# Mutation series on a minibinder for a Streptomycetaceae SDR oxidoreductase

A proline in a surface loop was the landmark of this site, which also took in an arginine-rich helix and several neighboring loops. The target was an oxidoreductase of the SDR family from Streptomycetaceae, and the binder was a helical miniprotein of 71 residues. All structures and outcomes here came from a predictive model rather than from measurement, and real binding may differ.

Target sequence: MTDRKSAATDDARVCLLLGAGGRLGRNFCRYLGTRYRIAAVYRTAGDADAVRRQERVIDPLVPDRPPPEPRTYFYPIVADLADPYSAKRVAELALAAFGHIDLVVNAAVHYDLGPGTSTEFLERLPYQLVINVVRPLQVAVEVYRQSWQATPEENRRNRRNVINLSSVAAFNLYPDSGRLGYSACKAALTMASRHLASELEPAGIRVNALAPNTFPGIVSVQQVLAALCDLDSGSTTGEVRVVDRDPTDSIRREETKKKGDSAPCRTGP

Starting binder: LHMLDNIERVVDRLLSYPPEGQRFNFDDAAEEAHSSMKARAGIRGGSVDPADRERYDALVARGERLLAEAS

The two are predicted to dock like this:
Amino acid sequence: MTDRKSAATDDARVCLLLGAGGRLGRNFCRYLGTRYRIAAVYRTAGDADAVRRQERVIDPLVPDRPPPEPRTYFYPIVADLADPYSAKRVAELALAAFGHIDLVVNAAVHYDLGPGTSTEFLERLPYQLVINVVRPLQVAVEVYRQSWQATPEENRRNRRNVINLSSVAAFNLYPDSGRLGYSACKAALTMASRHLASELEPAGIRVNALAPNTFPGIVSVQQVLAALCDLDSGSTTGEVRVVDRDPTDSIRREETKKKGDSAPCRTGP
Amino acid sequence: LHMLDNIERVVDRLLSYPPEGQRFNFDDAAEEAHSSMKARAGIRGGSVDPADRERYDALVARGERLLAEAS
Repeated sequence: MTDRKSAATDDARVCLLLGAGGRLGRNFCRYLGTRYRIAAVYRTAGDADAVRRQERVIDPLVPDRPPPEPRTYFYPIVADLADPYSAKRVAELALAAFGHIDLVVNAAVHYDLGPGTSTEFLERLPYQLVINVVRPLQVAVEVYRQSWQATPEENRRNRRNVINLSSVAAFNLYPDSGRLGYSACKAALTMASRHLASELEPAGIRVNALAPNTFPGIVSVQQVLAALCDLDSGSTTGEVRVVDRDPTDSIRREETKKKGDSAPCRTGP
Repeated sequence: LHMLDNIERVVDRLLSYPPEGQRFNFDDAAEEAHSSMKARAGIRGGSVDPADRERYDALVARGERLLAEAS
């Protein structure tokens, strides 16, 4: 057990993480908890308690290293993003806990499949839009209004950023899948991210979208987290970063097909 | 259909995932596959395709066996 004086404490970037209990959020906390001080937003107290029992964190970029010390700068927040005041509240709490925010990760998702011709499904669609589109934008805007708006040069120096979790489903049709609502939400969030990036550029705030294919499965959690870290450590804004099968493998397959086949490369489901 | 392929990929690689994530990744993929089968049946105006159900049940049973052996 190493000393609490590890480099990941006072100097680490501060992340406000929405959807900390979901697929990406649990893995972010598990694997990136030494790279970020995290204000982690959970829908229920039970979800927050489950994450607190995590005893080991493995860096997915260097898997042979021993686990780092447990974080002392993990601040769980319980808030239901369906509540219209939740965006303001989570920004307030995170700023009170850490004094500033360097990164917002919007990873909360409501995954609701159904036929687009179903009246019951369409009655549920507004809720899906609120969770997957409206609230992520409102959280970013609340952090802007409560903190970032006043300090554009500090924002630029610290490369302050919003990463919205999208999906390749924003760009692809999946026949017979029931993904009308999910894909529409992810497409909306993706385009809104590009517009918000333009609007927040004068304040020195980056806004980017991460669009992975299915994980785990088609891509690994490690690939998704590596792309997230790369987006945050870089300087881009308004980017839509797709995480799909290894681009080198795709290029190599495409080159092999061209040598023995003229069919153009296609993106998968 | 796509989510049946996906749960199959997850089950094929299940024990290669970090141990503390194996149950979560399996349960999540199984829930998505189940929801996808029900959505497909609803679009087509019928019950779940028996071939899909059989494949789903086999994949779930296989994943549960793997998780039991790993515990």

At the start, binder helix 1 lay along the target loop from T214 to I218, with binder V10 against the proline, P216. Binder helix 2 ran from the target arginines R23, R26 and R30 to target L113, P115 and D176. Each variant was made from the best design so far, called the parent sequence, and compared with it.

## Variant 1: F24->E

Predicted binding became much stronger with F24->E. On binder helix 2, the phenylalanine had rested against target R23 and R26. The glutamate still lay against R26 and formed salt bridges with target R26 and R30, so it probably suited this positive patch by supplying a charge that the ring lacked.

The binder also shifted, bringing its H2 against target I218 and its M3 against target T214, while its N6 hydrogen-bonded to the I218 backbone. This variant became the parent sequence.

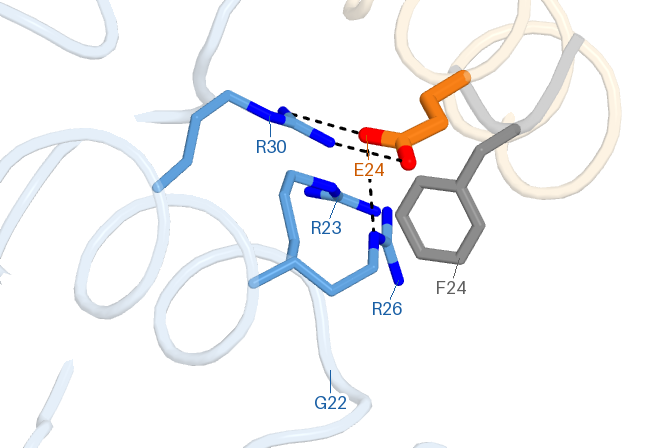
F24->E near target R23, R26 and R30, with the old side chain in gray, the new one in orange and target residues in blue. These views use one predicted model apiece and draw its polar contacts as dashes; the description keeps to bonds found in a majority of the models.

## Variant 2: E24->D/R44->I

The calculation strongly disfavored E24->D/R44->I. Aspartate kept both salt bridges, but the shorter side chain no longer lay against target R26. Farther along helix 2, binder R44 had paired with target D176, whereas isoleucine found no lasting partner. The binder moved, and its Y17 left target P216. Either the lost charge pair or the shorter reach could have been responsible, and neither mutation was kept.

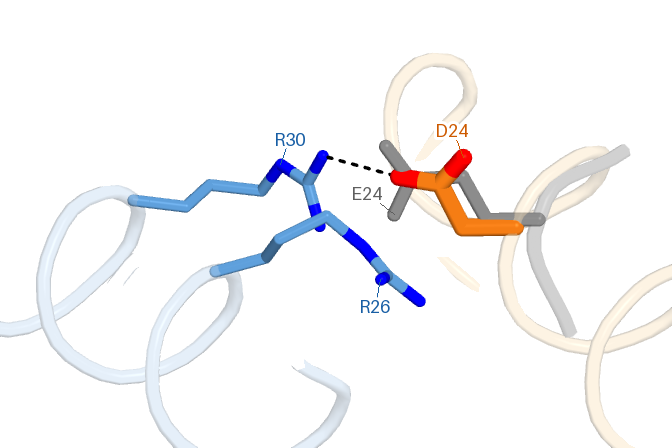
E24->D with target R26 and R30.

## Variant 3: P18->L

P18->L made predicted binding much weaker. The proline, in the binder loop before helix 2, had only grazed target Y31, yet the leucine variant could not be placed reliably on the target. So slight a contact did not explain the result. Proline restricts the backbone and may have held the loop in a useful shape.

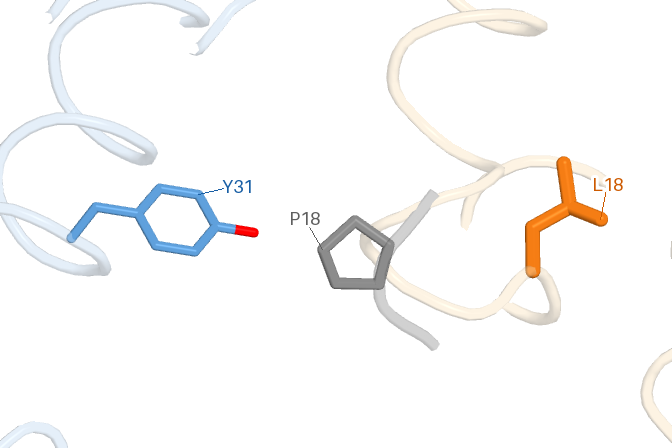
P18->L near target Y31, with the variant laid onto the parent's pose.

## Variant 4: D28->W/G42->R

D28->W/G42->R, both on helix 2, was favored by the calculation. Binder D28 had formed salt bridges with target R23 and R26, and tryptophan instead lay against R23, as aromatic rings often do with arginine. Binder G42 had scarcely reached target P115, while arginine packed against it, despite the nearby positive charge of target R124.

As the pose adjusted, binder E20 and E32 gained hydrogen bonds to target Y31 and Y111, respectively. Binder H2 and N6 lost their contacts with target I218, and binder E24 stopped packing against target R26. This comparison could not divide the credit, and both mutations entered the parent sequence.

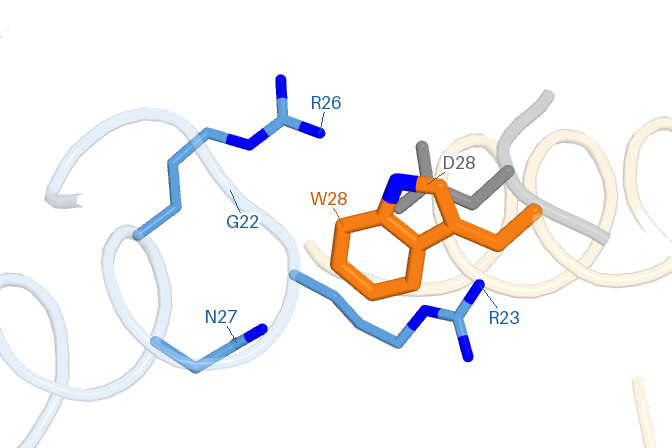
D28->W beside target R23, R26 and N27.

## Variant 5: D5->N/E24->L

With D5->N/E24->L, predicted binding was far weaker. Position 5 on binder helix 1 had no persistent target contact with either side chain. Binder E24 had held a hydrogen bond to target N27 and a salt bridge with target R30, which leucine exchanged for packing against target R26. Losing those polar contacts was the likelier cause, since a hydrocarbon side chain can form neither.

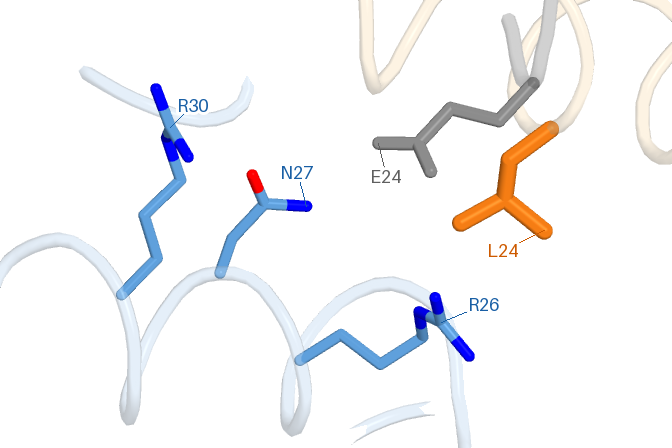
E24->L among target R26, N27 and R30.

## Variant 6: Y17->L

Y17->L was disfavored by the calculation. This tyrosine in the binder loop had brushed target P216 and G217, and leucine kept no regular contact. Binder R13 also lost its hydrogen bond to the target G217 backbone, although binder E32 gained a salt bridge with target R23. The ring may have helped seat the end of helix 1 against the target loop, and it remained in the parent sequence.

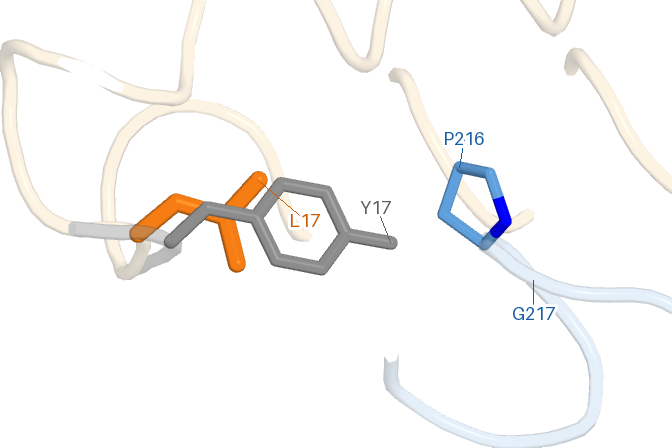
Y17->L next to target P216 and G217.

## Variant 7: L1->N/N25->S

L1->N/N25->S left predicted binding about the same. The binder's first residue had no stable target partner before or after. On helix 2, binder N25 had rested on target P216, which the smaller serine only skimmed. A small polar residue thus seemed tolerable there, but the parent sequence was retained.

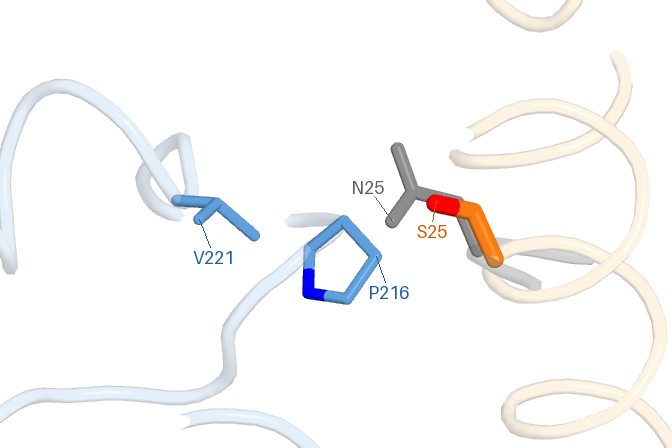
N25->S with target P216 and V221.

## Variant 8: H2->F/W28->R

The pair H2->F/W28->R was heavily disfavored. In the parent sequence, binder H2 on helix 1 lay against target Y174, and binder W28 against target R23. The variant gave no dependable pose from which to read new contacts. An arginine facing target R23 and R26 would plausibly be repelled, although the change at position 2 may also have contributed.

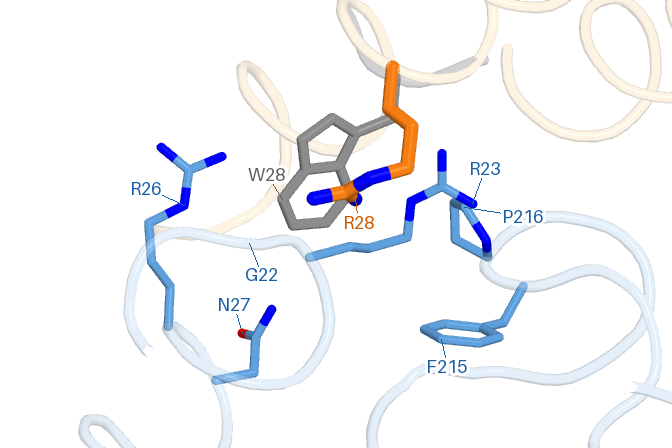
W28->R overlaid on the parent's pose, near target R23, R26, F215 and P216.

## Variant 9: W28->H

On its own, W28->H gave much weaker predicted binding. Histidine lay against target R23, as tryptophan had, and even added a hydrogen bond to it, so the contacts did not account for the drop. One possibility was that it offered neither the broad surface of tryptophan nor the negative charge of the earlier aspartate.

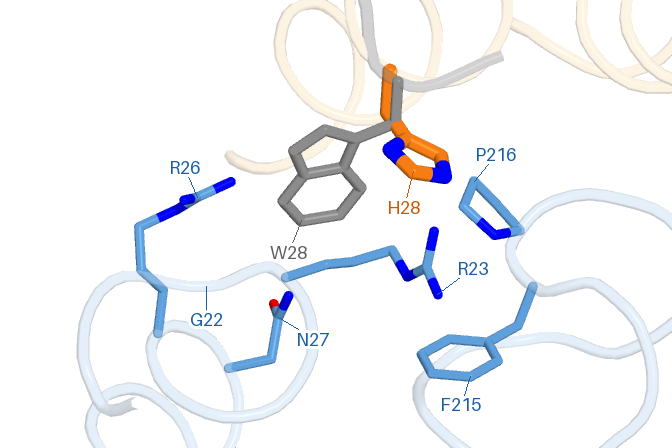
W28->H amid target R23, R26, F215 and P216.

## Variant 10: D12->A/N25->L

Predicted binding weakened sharply with D12->A/N25->L. Binder D12 on helix 1 had made no sustained target contact, while binder N25 had sat on target P216. The variant's position on the target was uncertain. Since serine had been tolerated at 25, leucine may have been too bulky or too nonpolar, but an effect of D12->A on the binder itself could not be excluded.

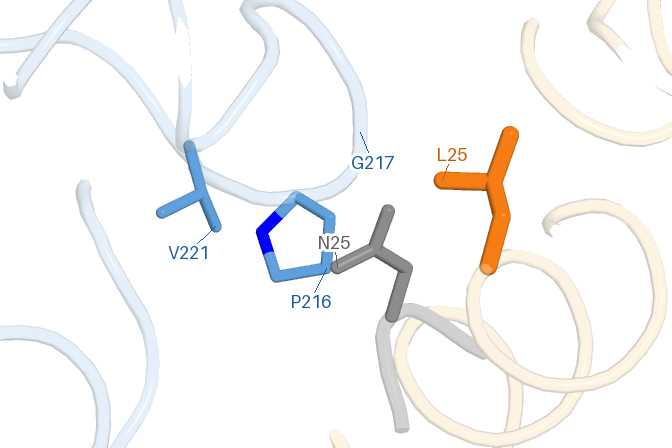
N25->L superimposed on the parent's pose, with target P216, G217 and V221.

## Variant 11: L1->N/W28->D

The calculation had no clear preference between L1->N/W28->D and the parent sequence. Position 1 again lacked a steady partner. Aspartate at 28 kept contact with target R23 and restored salt bridges to R23 and R26, and binder E32 also paired with target R23. Charge pairing apparently made up for the lost ring.

That suggested R42 had supplied much of the gain in variant 4, although G42->R was never tried alone. The parent sequence kept L1 and W28.

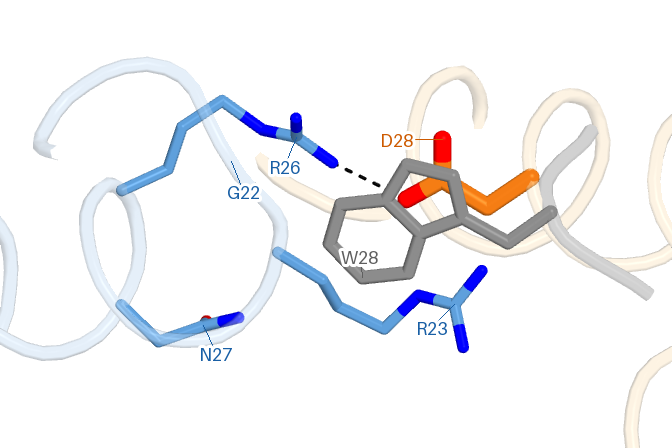
W28->D beside target R23, R26 and N27.

## Variant 12: M3->F/E24->R

M3->F/E24->R was disfavored by a wide margin. Binder M3 on helix 1 had made only glancing contact with target R179, whereas binder E24 had engaged target N27 and R30. No trustworthy arrangement of the complex emerged. Reversing the charge beside the target arginines was the simplest explanation, with the role of the phenylalanine unresolved.

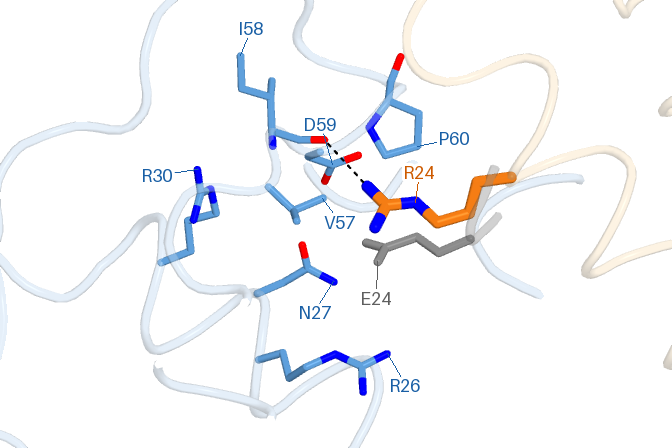
E24->R with target R26, N27, R30 and the stretch from V57 to P60.

## Variant 13: E20->R/E24->Y

Much weaker predicted binding followed E20->R/E24->Y. Early in helix 2, binder E20 had lain against target R30 and hydrogen-bonded to target Y31, and binder E24 had paired with the same arginine. The model could not settle on a placement for this variant. Removing two acids and adding a positive charge probably spoiled the electrostatic match with the target helix.

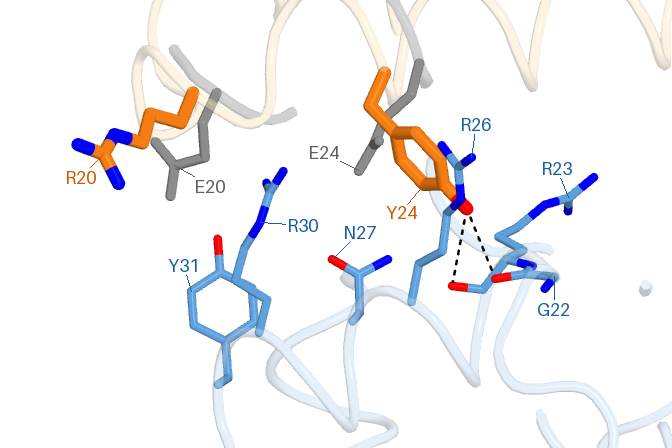
E20->R/E24->Y laid onto the parent's pose, near target R23, R26, N27, R30 and Y31.

## Variant 14: R55->N

The calculation strongly disfavored R55->N. Binder R55 sat on helix 3 without a consistent target contact, yet the variant had no reliable bound pose. The interface contacts offered no explanation. The arginine may have supported the binder's fold, as asparagine is generally less suited to helices.

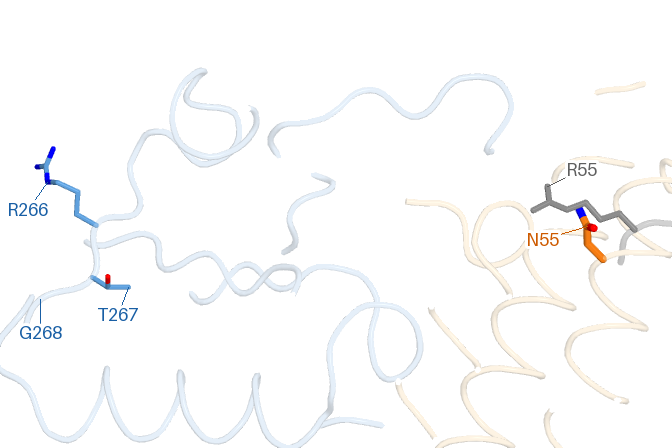
R55->N with target R266, T267 and G268.

## Variant 15: G21->E

G21->E strengthened predicted binding. The glycine, near the start of binder helix 2, had only just reached target R30. Glutamate lay against target Y31 and hydrogen-bonded to both Y31 and target Q222. It formed no salt bridge, so the benefit probably came from reaching polar partners that glycine could not, perhaps aided by a steadier helix. The mutation was kept.

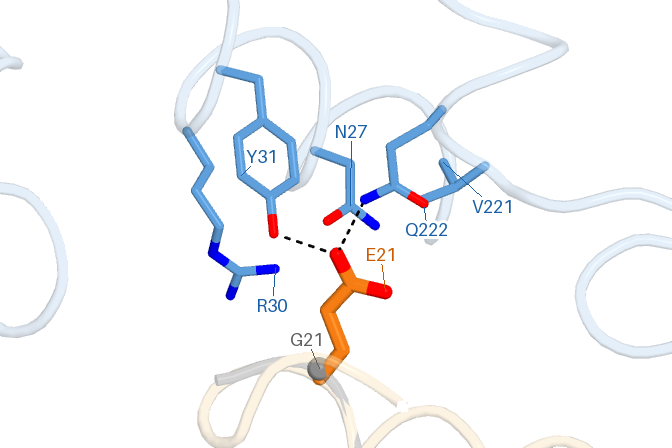
G21->E among target R30, Y31 and Q222.

## The final sequence and the target's preferences

The best design was variant 15, carrying G21->E/F24->E/D28->W/G42->R relative to the start. Its predicted binding was much stronger than that of the starting binder, and its interface was modelled with confidence.

Final binder: LHMLDNIERVVDRLLSYPPEEQRENFDWAAEEAHSSMKARARIRGGSVDPADRERYDALVARGERLLAEAS

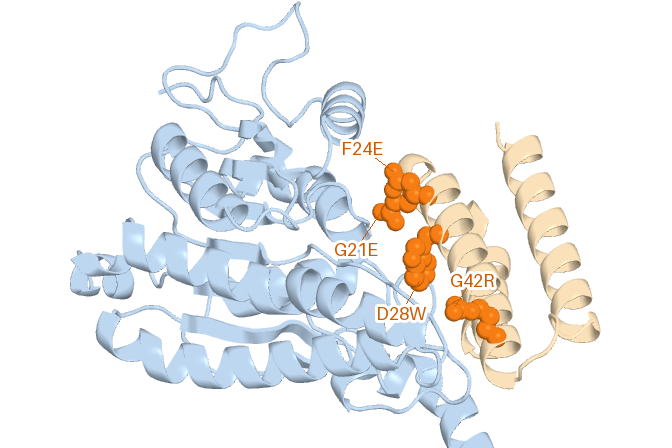
The whole final complex, with the target in pale blue, the binder in pale orange and side chains that differ from the start as orange spheres.

Above all, the predictions favored an acidic face on binder helix 2, opposite the target's arginine-rich helix. Glutamate at 24 paired with target R26 and R30, and glutamates at 20 and 21 engaged target Y31, the latter also reaching target Q222. Position 28 accepted either aspartate or tryptophan, whose ring finally touched target R23, T214, F215 and P216. Around that proline, the favored design placed binder V10, an aromatic Y17 and a small polar residue at 25. At the far end of helix 2, binder R42 and I43 covered target P115, and binder R44 paired with target D176, though their separate contributions were not established.

The predictions argued against histidine at 28, leucine at 17, and the replacements tried for binder P18 and R55, two residues that mattered despite little or no target contact. On the less certain evidence of paired mutations, they also argued against arginine at 20, 24 or 28, a shorter acid or an uncharged residue at 24, leucine at 25, and loss of the positive charge at 44.